The target is a glyoxalase-like domain-containing protein from Actinomycetota, modelled with this sequence: MGFQVTIDVADPHAQARFWAAALGYDIEDHSNAIREILDQGFVSEDDVVDIDGRLHWRVAAAIRHPDDTDRNPLDDPAPRRLLFWQVSEAKRSKNRIHLDLNVGPDRLDDEVARLTALGATELYRVDEPHSNHVTLADPEGNEFCIQ

The starting design is a minibinder of 68 residues: RVTLEDLLSSLEKLFDKNPDFFSNMSDDELTDFAETLTFFHFASDSSEERNKKAREILDALKEFKKQQ

The site includes a target helix carrying Ala33, Ile34, Glu36, Ile37 and Gln40, flanked by loops bearing His30, Phe42 and Val43. Target strands supply Trp57, Ala60, Leu83 and Trp85, and another loop presents Pro73, Leu74 and Asp75. The binder lays its third helix across this surface, with its first near target Phe42, its second near Glu36 and Gln40, and its fourth against Leu74.

None of these binders has been made or assayed; all structures and outcomes are computed. Each trial starts from the best design so far, called the baseline, and is compared with it.

## Trial 1: D32L

What happens when D32L puts a hydrophobic side chain in place of an acid in the binder's third helix?

The variant ranks lower than the baseline. Binder Asp32 hydrogen-bonds to target His30, whereas the leucine variant cannot be placed reliably on the target. Leucine's side chain cannot form such a bond, which may explain the loss.

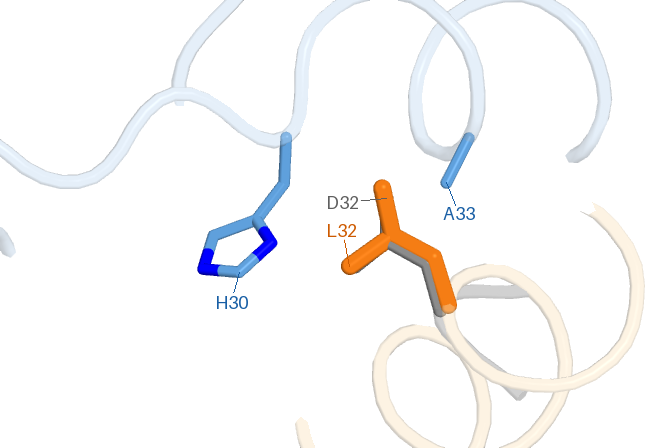
D32L is overlaid on the earlier design's pose near target His30 and Ala33, with the old side chain gray, the new one orange and target residues blue. Throughout, dashed lines are the polar contacts of just the one model drawn; the text goes by what most predictions agree on, which may be fewer bonds.

## Trial 2: F40I

How does F40I, which swaps a ring in the third helix for a branched side chain, affect the design?

It is predicted to bind more weakly. Binder Phe40 rests against target Val43, Asp47 and Trp57. With isoleucine, no dependable binding arrangement emerges, so the contacts cannot show why the smaller residue falls short in this background.

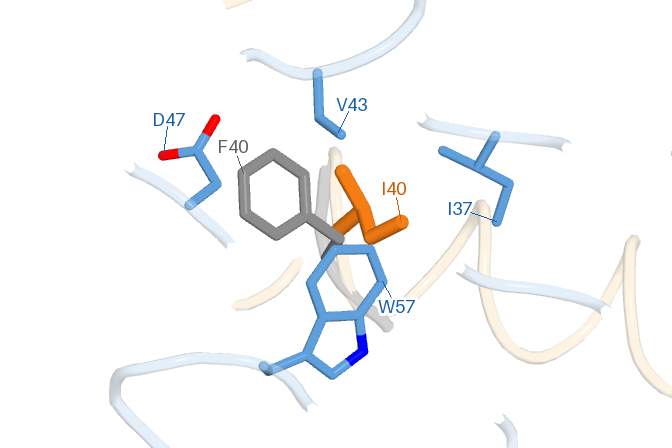
F40I is superimposed on the earlier pose beside target Ile37, Val43, Asp47 and Trp57.

## Trial 3: D32S

What does the small, polar serine of D32S do in the third helix?

The design ranks far lower, and its position on the target becomes uncertain. Serine can form hydrogen bonds, but it is shorter than aspartate and uncharged. Taken with D32L, this suggests that target His30 favors a carboxylate partner.

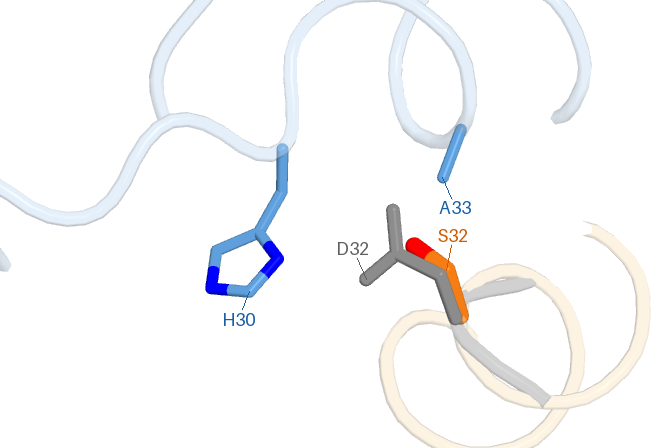
D32S is laid onto the earlier pose next to target His30 and Ala33.

## Trial 4: L7F

Where does the design rank when L7F adds an aromatic ring to the first helix?

It falls far below the baseline. Binder Leu7 touches target Phe42, but the variant yields no trustworthy model of the complex. Although aromatic rings often pair well, this one may not fit the space that leucine occupies.

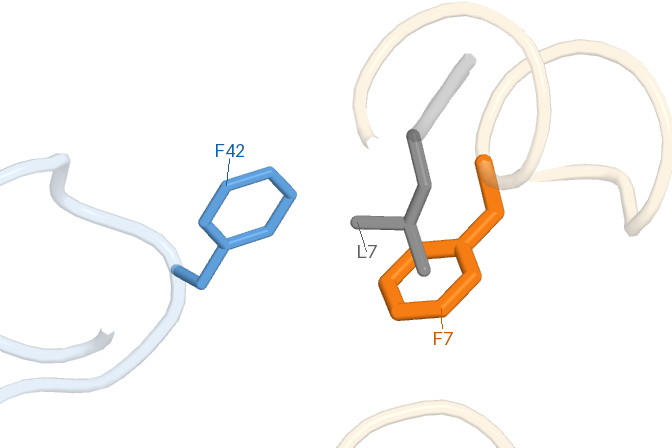
L7F is shown with target Phe42.

## Trial 5: M25K

What follows from M25K, which puts a positive charge in the loop before the third helix?

The variant is predicted to bind much more tightly and becomes the baseline. Binder Met25 has no lasting contact with the target, while Lys25 forms a salt bridge with target Glu36. The gain probably comes from giving that acid an oppositely charged partner on a long, flexible side chain.

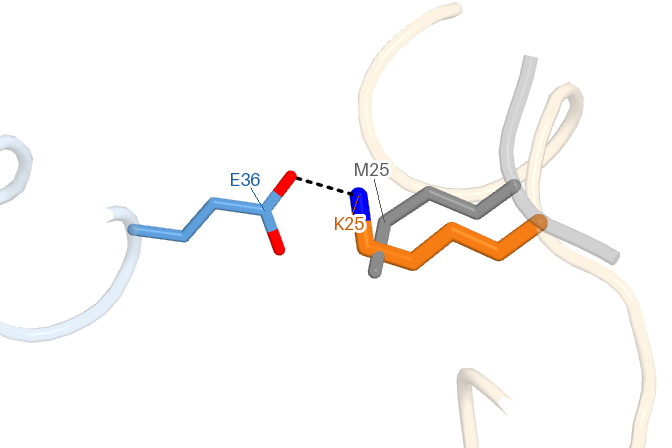
M25K appears beside target Glu36.

## Trial 6: L11F

How does the binder respond to L11F, which enlarges a hydrophobic residue in its first helix?

Predicted binding is much weaker. Binder Leu11 and its replacement both lie against target Phe42, so the contacts alone do not explain the drop. The rigid ring may match that surface less well than leucine does.

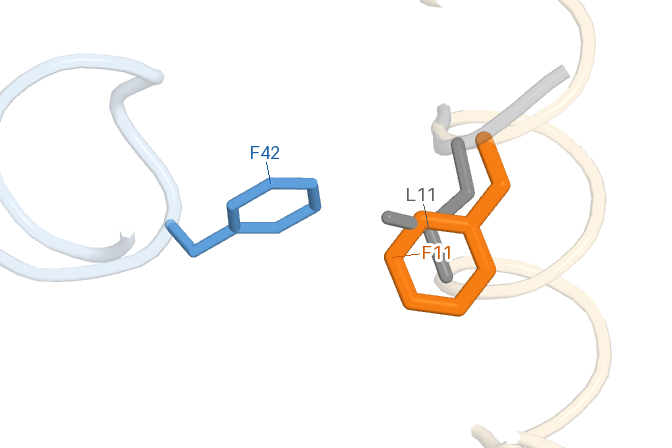
L11F is drawn with target Phe42.

## Trial 7: F21W/F33I

What comes of F21W/F33I, which enlarges a ring in the second helix and removes one from the third?

The pair ranks lower. Binder Trp21 keeps the contacts with target Glu36 and Gln40 and adds a hydrogen bond to Glu36. Binder Ile33 still touches target Glu36 but trades Ile37 for Ala33. Elsewhere, binder Lys25 and Asp32 gain packing against target Glu36 and Ala33 respectively, while binder Phe39 loses target Trp85. Lost hydrophobic contact may outweigh the additions, though neither mutation can be blamed alone.

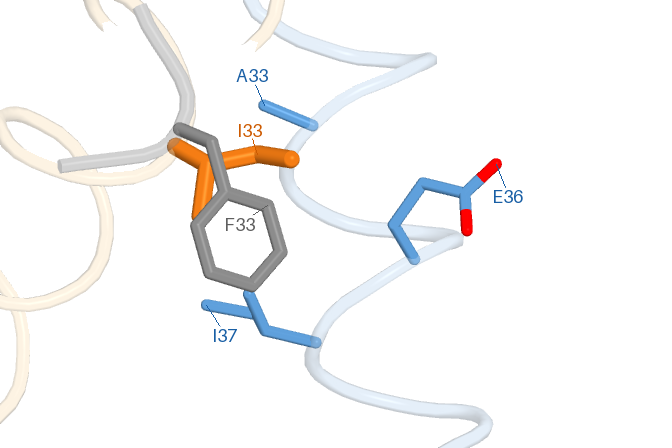
F33I is shown with target Ala33, Glu36 and Ile37.

## Trial 8: S10M/A54L

How do the larger hydrophobic side chains of S10M/A54L, in the first and fourth helices, fare?

The ranking is essentially unchanged, and the baseline stays. Binder Met10 meets target Phe42 and binder Leu54 meets target Leu74, just as their smaller predecessors do. The salt bridge from binder Arg55 to target Asp75 disappears, and the added bulk reaches no new partner.

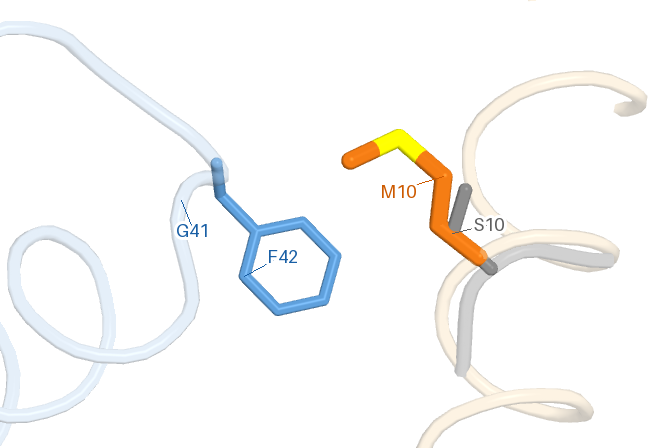
S10M appears near target Gly41 and Phe42.

## Trial 9: L11V

What if L11V shortens the side chain at position 11 of the first helix?

This variant is predicted to bind more weakly. Binder Val11 still reaches target Phe42, and packing is added between binder Phe33 and target Phe42 and between binder Lys25 and target Glu36. Since both larger and smaller replacements lose, leucine seems to offer the best fit of the three.

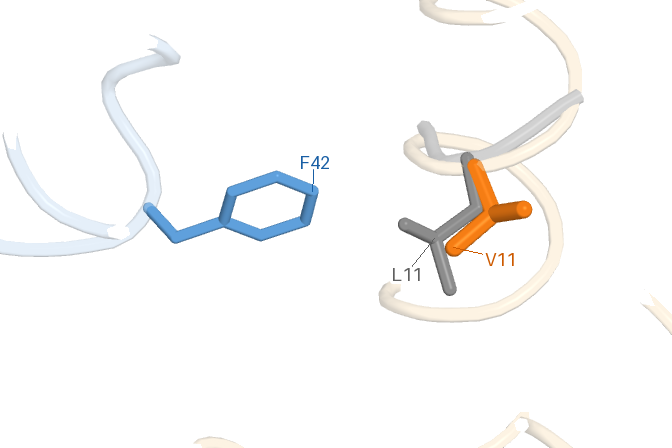
L11V is shown beside target Phe42.

## Trial 10: T36Q

What is the effect of T36Q, a longer polar side chain in the middle of the third helix?

The design ranks higher, and the mutation joins M25K in the baseline. Binder Thr36 sits against target Ala33, Ile34, Ile37 and Trp57. Gln36 instead touches target His30 and Ala33 and hydrogen-bonds to Trp57, while binder Asp32 gains contact with target Ala33. Glutamine's reach and its new hydrogen bond plausibly repay the packing it gives up.

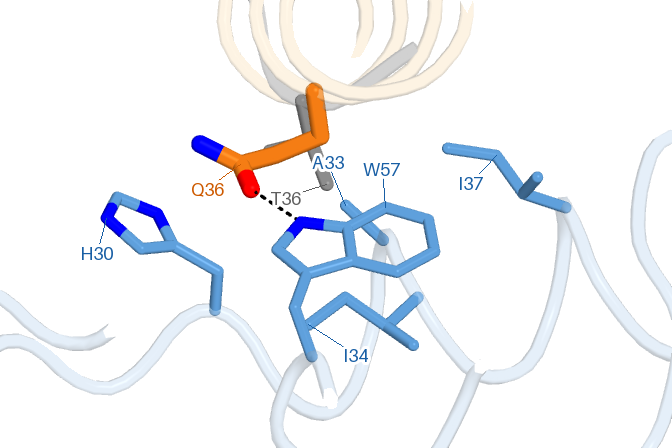
T36Q is drawn among target His30, Ala33, Ile34, Ile37 and Trp57.

## Trial 11: R55P

How does R55P, an exchange of arginine for proline in the fourth helix, compare with the baseline?

It ranks far lower. Binder Arg55 lies against target Leu74, hydrogen-bonds to its backbone and forms a salt bridge with Asp75. Pro55 keeps none of this, and binder Glu35 and Ala54 also lose target Leu74. Proline lacks the backbone NH that a helix uses for hydrogen bonding, so the wider loss suggests a distorted helix.

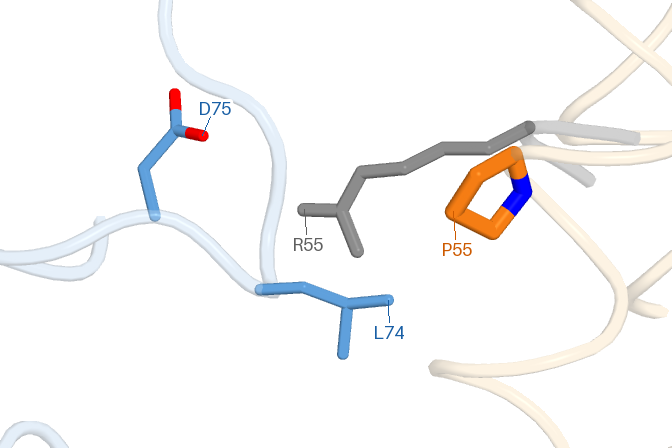
R55P appears with target Leu74 and Asp75.

## Trial 12: Q36V

What happens when Q36V makes the middle of the third helix more hydrophobic?

The variant is predicted to bind far more weakly. Binder Val36 touches target His30, Ala33, Ile37 and Trp57 but cannot make glutamine's hydrogen bond to Trp57. Binder Asp32 loses target Ala33, while binder Thr31 gains target Leu74. Valine, like threonine, is short and branches near the backbone, so this position probably favors glutamine's long polar side chain.

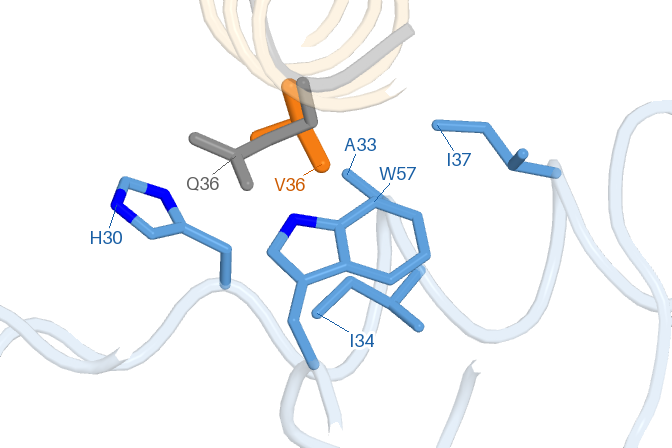
Q36V is shown among target His30, Ala33, Ile34, Ile37 and Trp57.

## Trial 13: L37F

Where does L37F, which brings another ring into the third helix, leave the design?

It ranks lower. Like leucine, binder Phe37 contacts target Ile37 and Phe42, but its neighbors change. Binder Leu14 gains target Phe42, binder Leu7 loses it, and binder His41 no longer hydrogen-bonds to its backbone. The extra bulk appears to disturb the fit around that target ring.

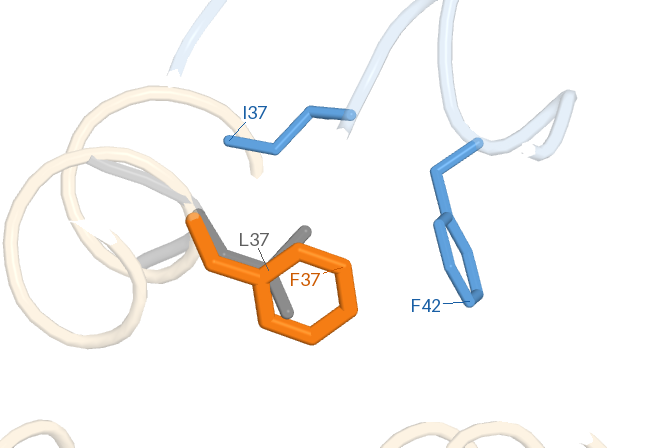
L37F is drawn with target Ile37 and Phe42.

## Trial 14: F39L/L58W

What results from F39L/L58W, which takes a ring from the third helix and gives the fourth a larger one?

Predicted binding weakens. Binder Phe39 spans target Trp57, Ala60, Leu83 and Trp85, whereas Leu39 reaches only Trp85. Binder Trp58 settles against target Leu74, which Leu58 only grazes. Binder Thr31 also gains Leu74, but binder Asn51 and Ala54 lose it, and binder Gln36 adds packing against target Trp57. Poorer coverage of the target strands is a plausible cause, although the two mutations are not tested separately.

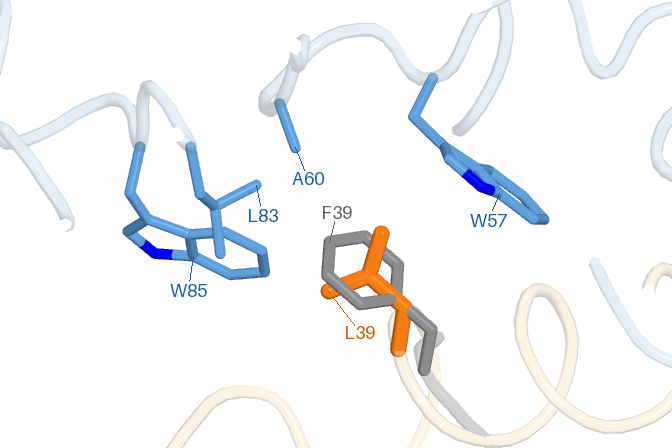
F39L appears with target Trp57, Ala60, Leu83 and Trp85.

## Trial 15: R55A

How does the design fare when R55A trims a fourth-helix arginine to a methyl group?

It ranks about level with the baseline, which is kept. Binder Ala55 gives up all of arginine's contacts with target Leu74 and Asp75, so these seem to add little on balance. Alanine suits helices, which supports the inference that proline's penalty comes from its effect on the backbone.

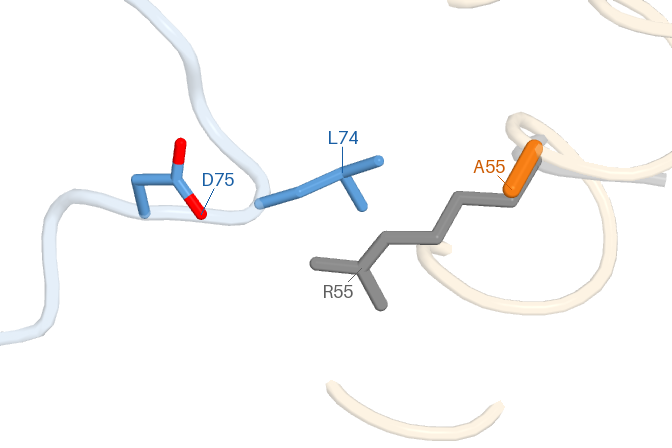
R55A is shown beside target Leu74 and Asp75.

## Trial 16: F21N

What does F21N do by replacing a second-helix ring with a small amide?

Predicted binding is about the same, and the mutation is not carried forward. Binder Phe21 lies against target Glu36 and Gln40, while Asn21 hydrogen-bonds to Gln40. Binder Lys25 loses its salt bridge, but binder Leu14, Phe22 and Thr31 gain contact with target Phe42, Glu36 and Leu74 respectively. These changes may offset one another.

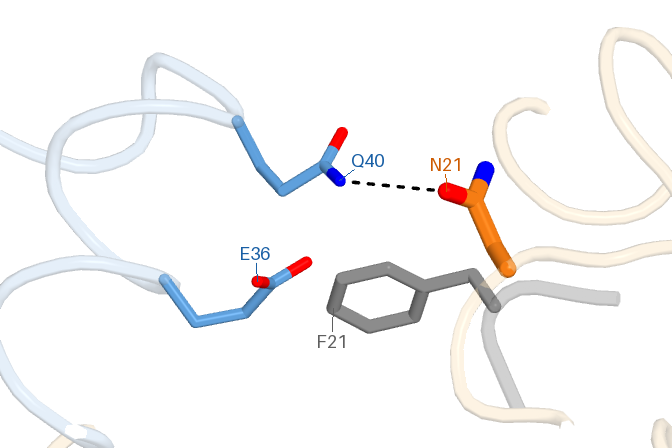
F21N is drawn with target Glu36 and Gln40.

## Trial 17: D32E/F40I

What happens when D32E/F40I lengthens an acid and replaces a ring, both in the third helix?

The pair is predicted to bind more tightly and becomes the baseline. Binder Glu32 keeps the hydrogen bond to target His30 and the contact with Ala33, though it no longer packs against His30. Binder Ile40 retains target Val43 and Trp57 but loses Asp47, and binder Thr31 gains target Leu74. F40I alone ranks lower in the starting design, so its effect may depend on Glu32 or the mutations adopted since, or Glu32 may outweigh its cost.

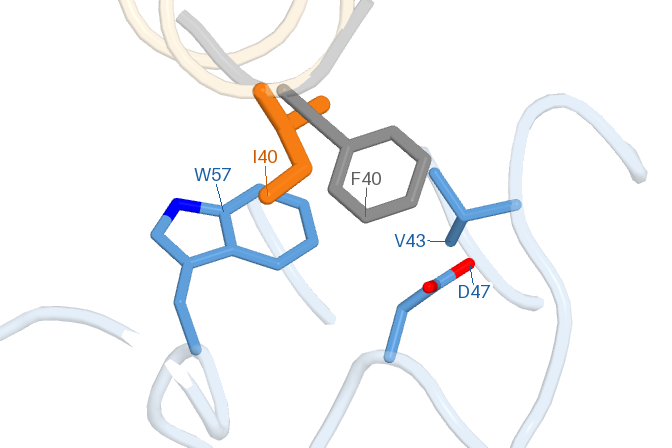
F40I is shown with target Val43, Asp47 and Trp57.

## What the target favors

The best design carries M25K/D32E/T36Q/F40I, ranks far higher than the start and has a confidently predicted interface: RVTLEDLLSSLEKLFDKNPDFFSNKSDDELTEFAEQLTFIHFASDSSEERNKKAREILDALKEFKKQQ

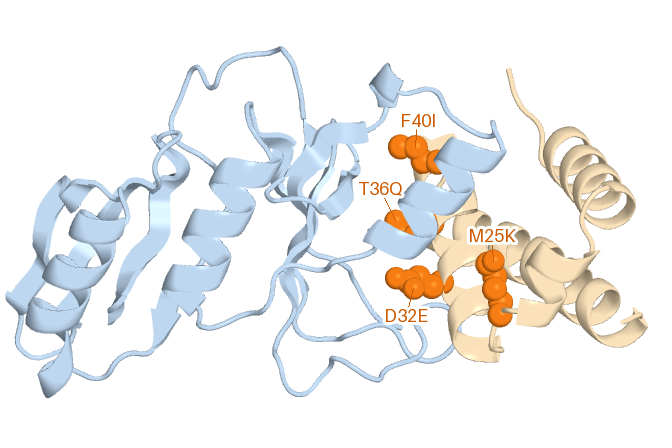
The final complex shows the target in pale blue and the binder in pale orange, with side chains that differ from the start as orange spheres.

The predictions favor a third helix that combines polar and hydrophobic contacts. On the binder, that means an acid at position 32 for target His30 and glutamine at 36 to hydrogen-bond with target Trp57. In the preceding loop, lysine at 25 pairs with target Glu36.

Around target Phe42, the predictions favor leucine at binder positions 7, 11 and 37. Binder Phe33 covers target Ile37 and binder Phe39 covers the strands; both seem worth keeping, though the evidence comes from paired mutations. Binder position 40 supplies a hydrophobic contact with target Val43 and Trp57, with isoleucine supported only in the final combination.

Binder positions 21 and 55 are more forgiving, accepting asparagine and alanine respectively. The predictions disfavor phenylalanine at 7, 11 or 37, valine at 11 or 36, leucine or serine at 32, and proline at 55.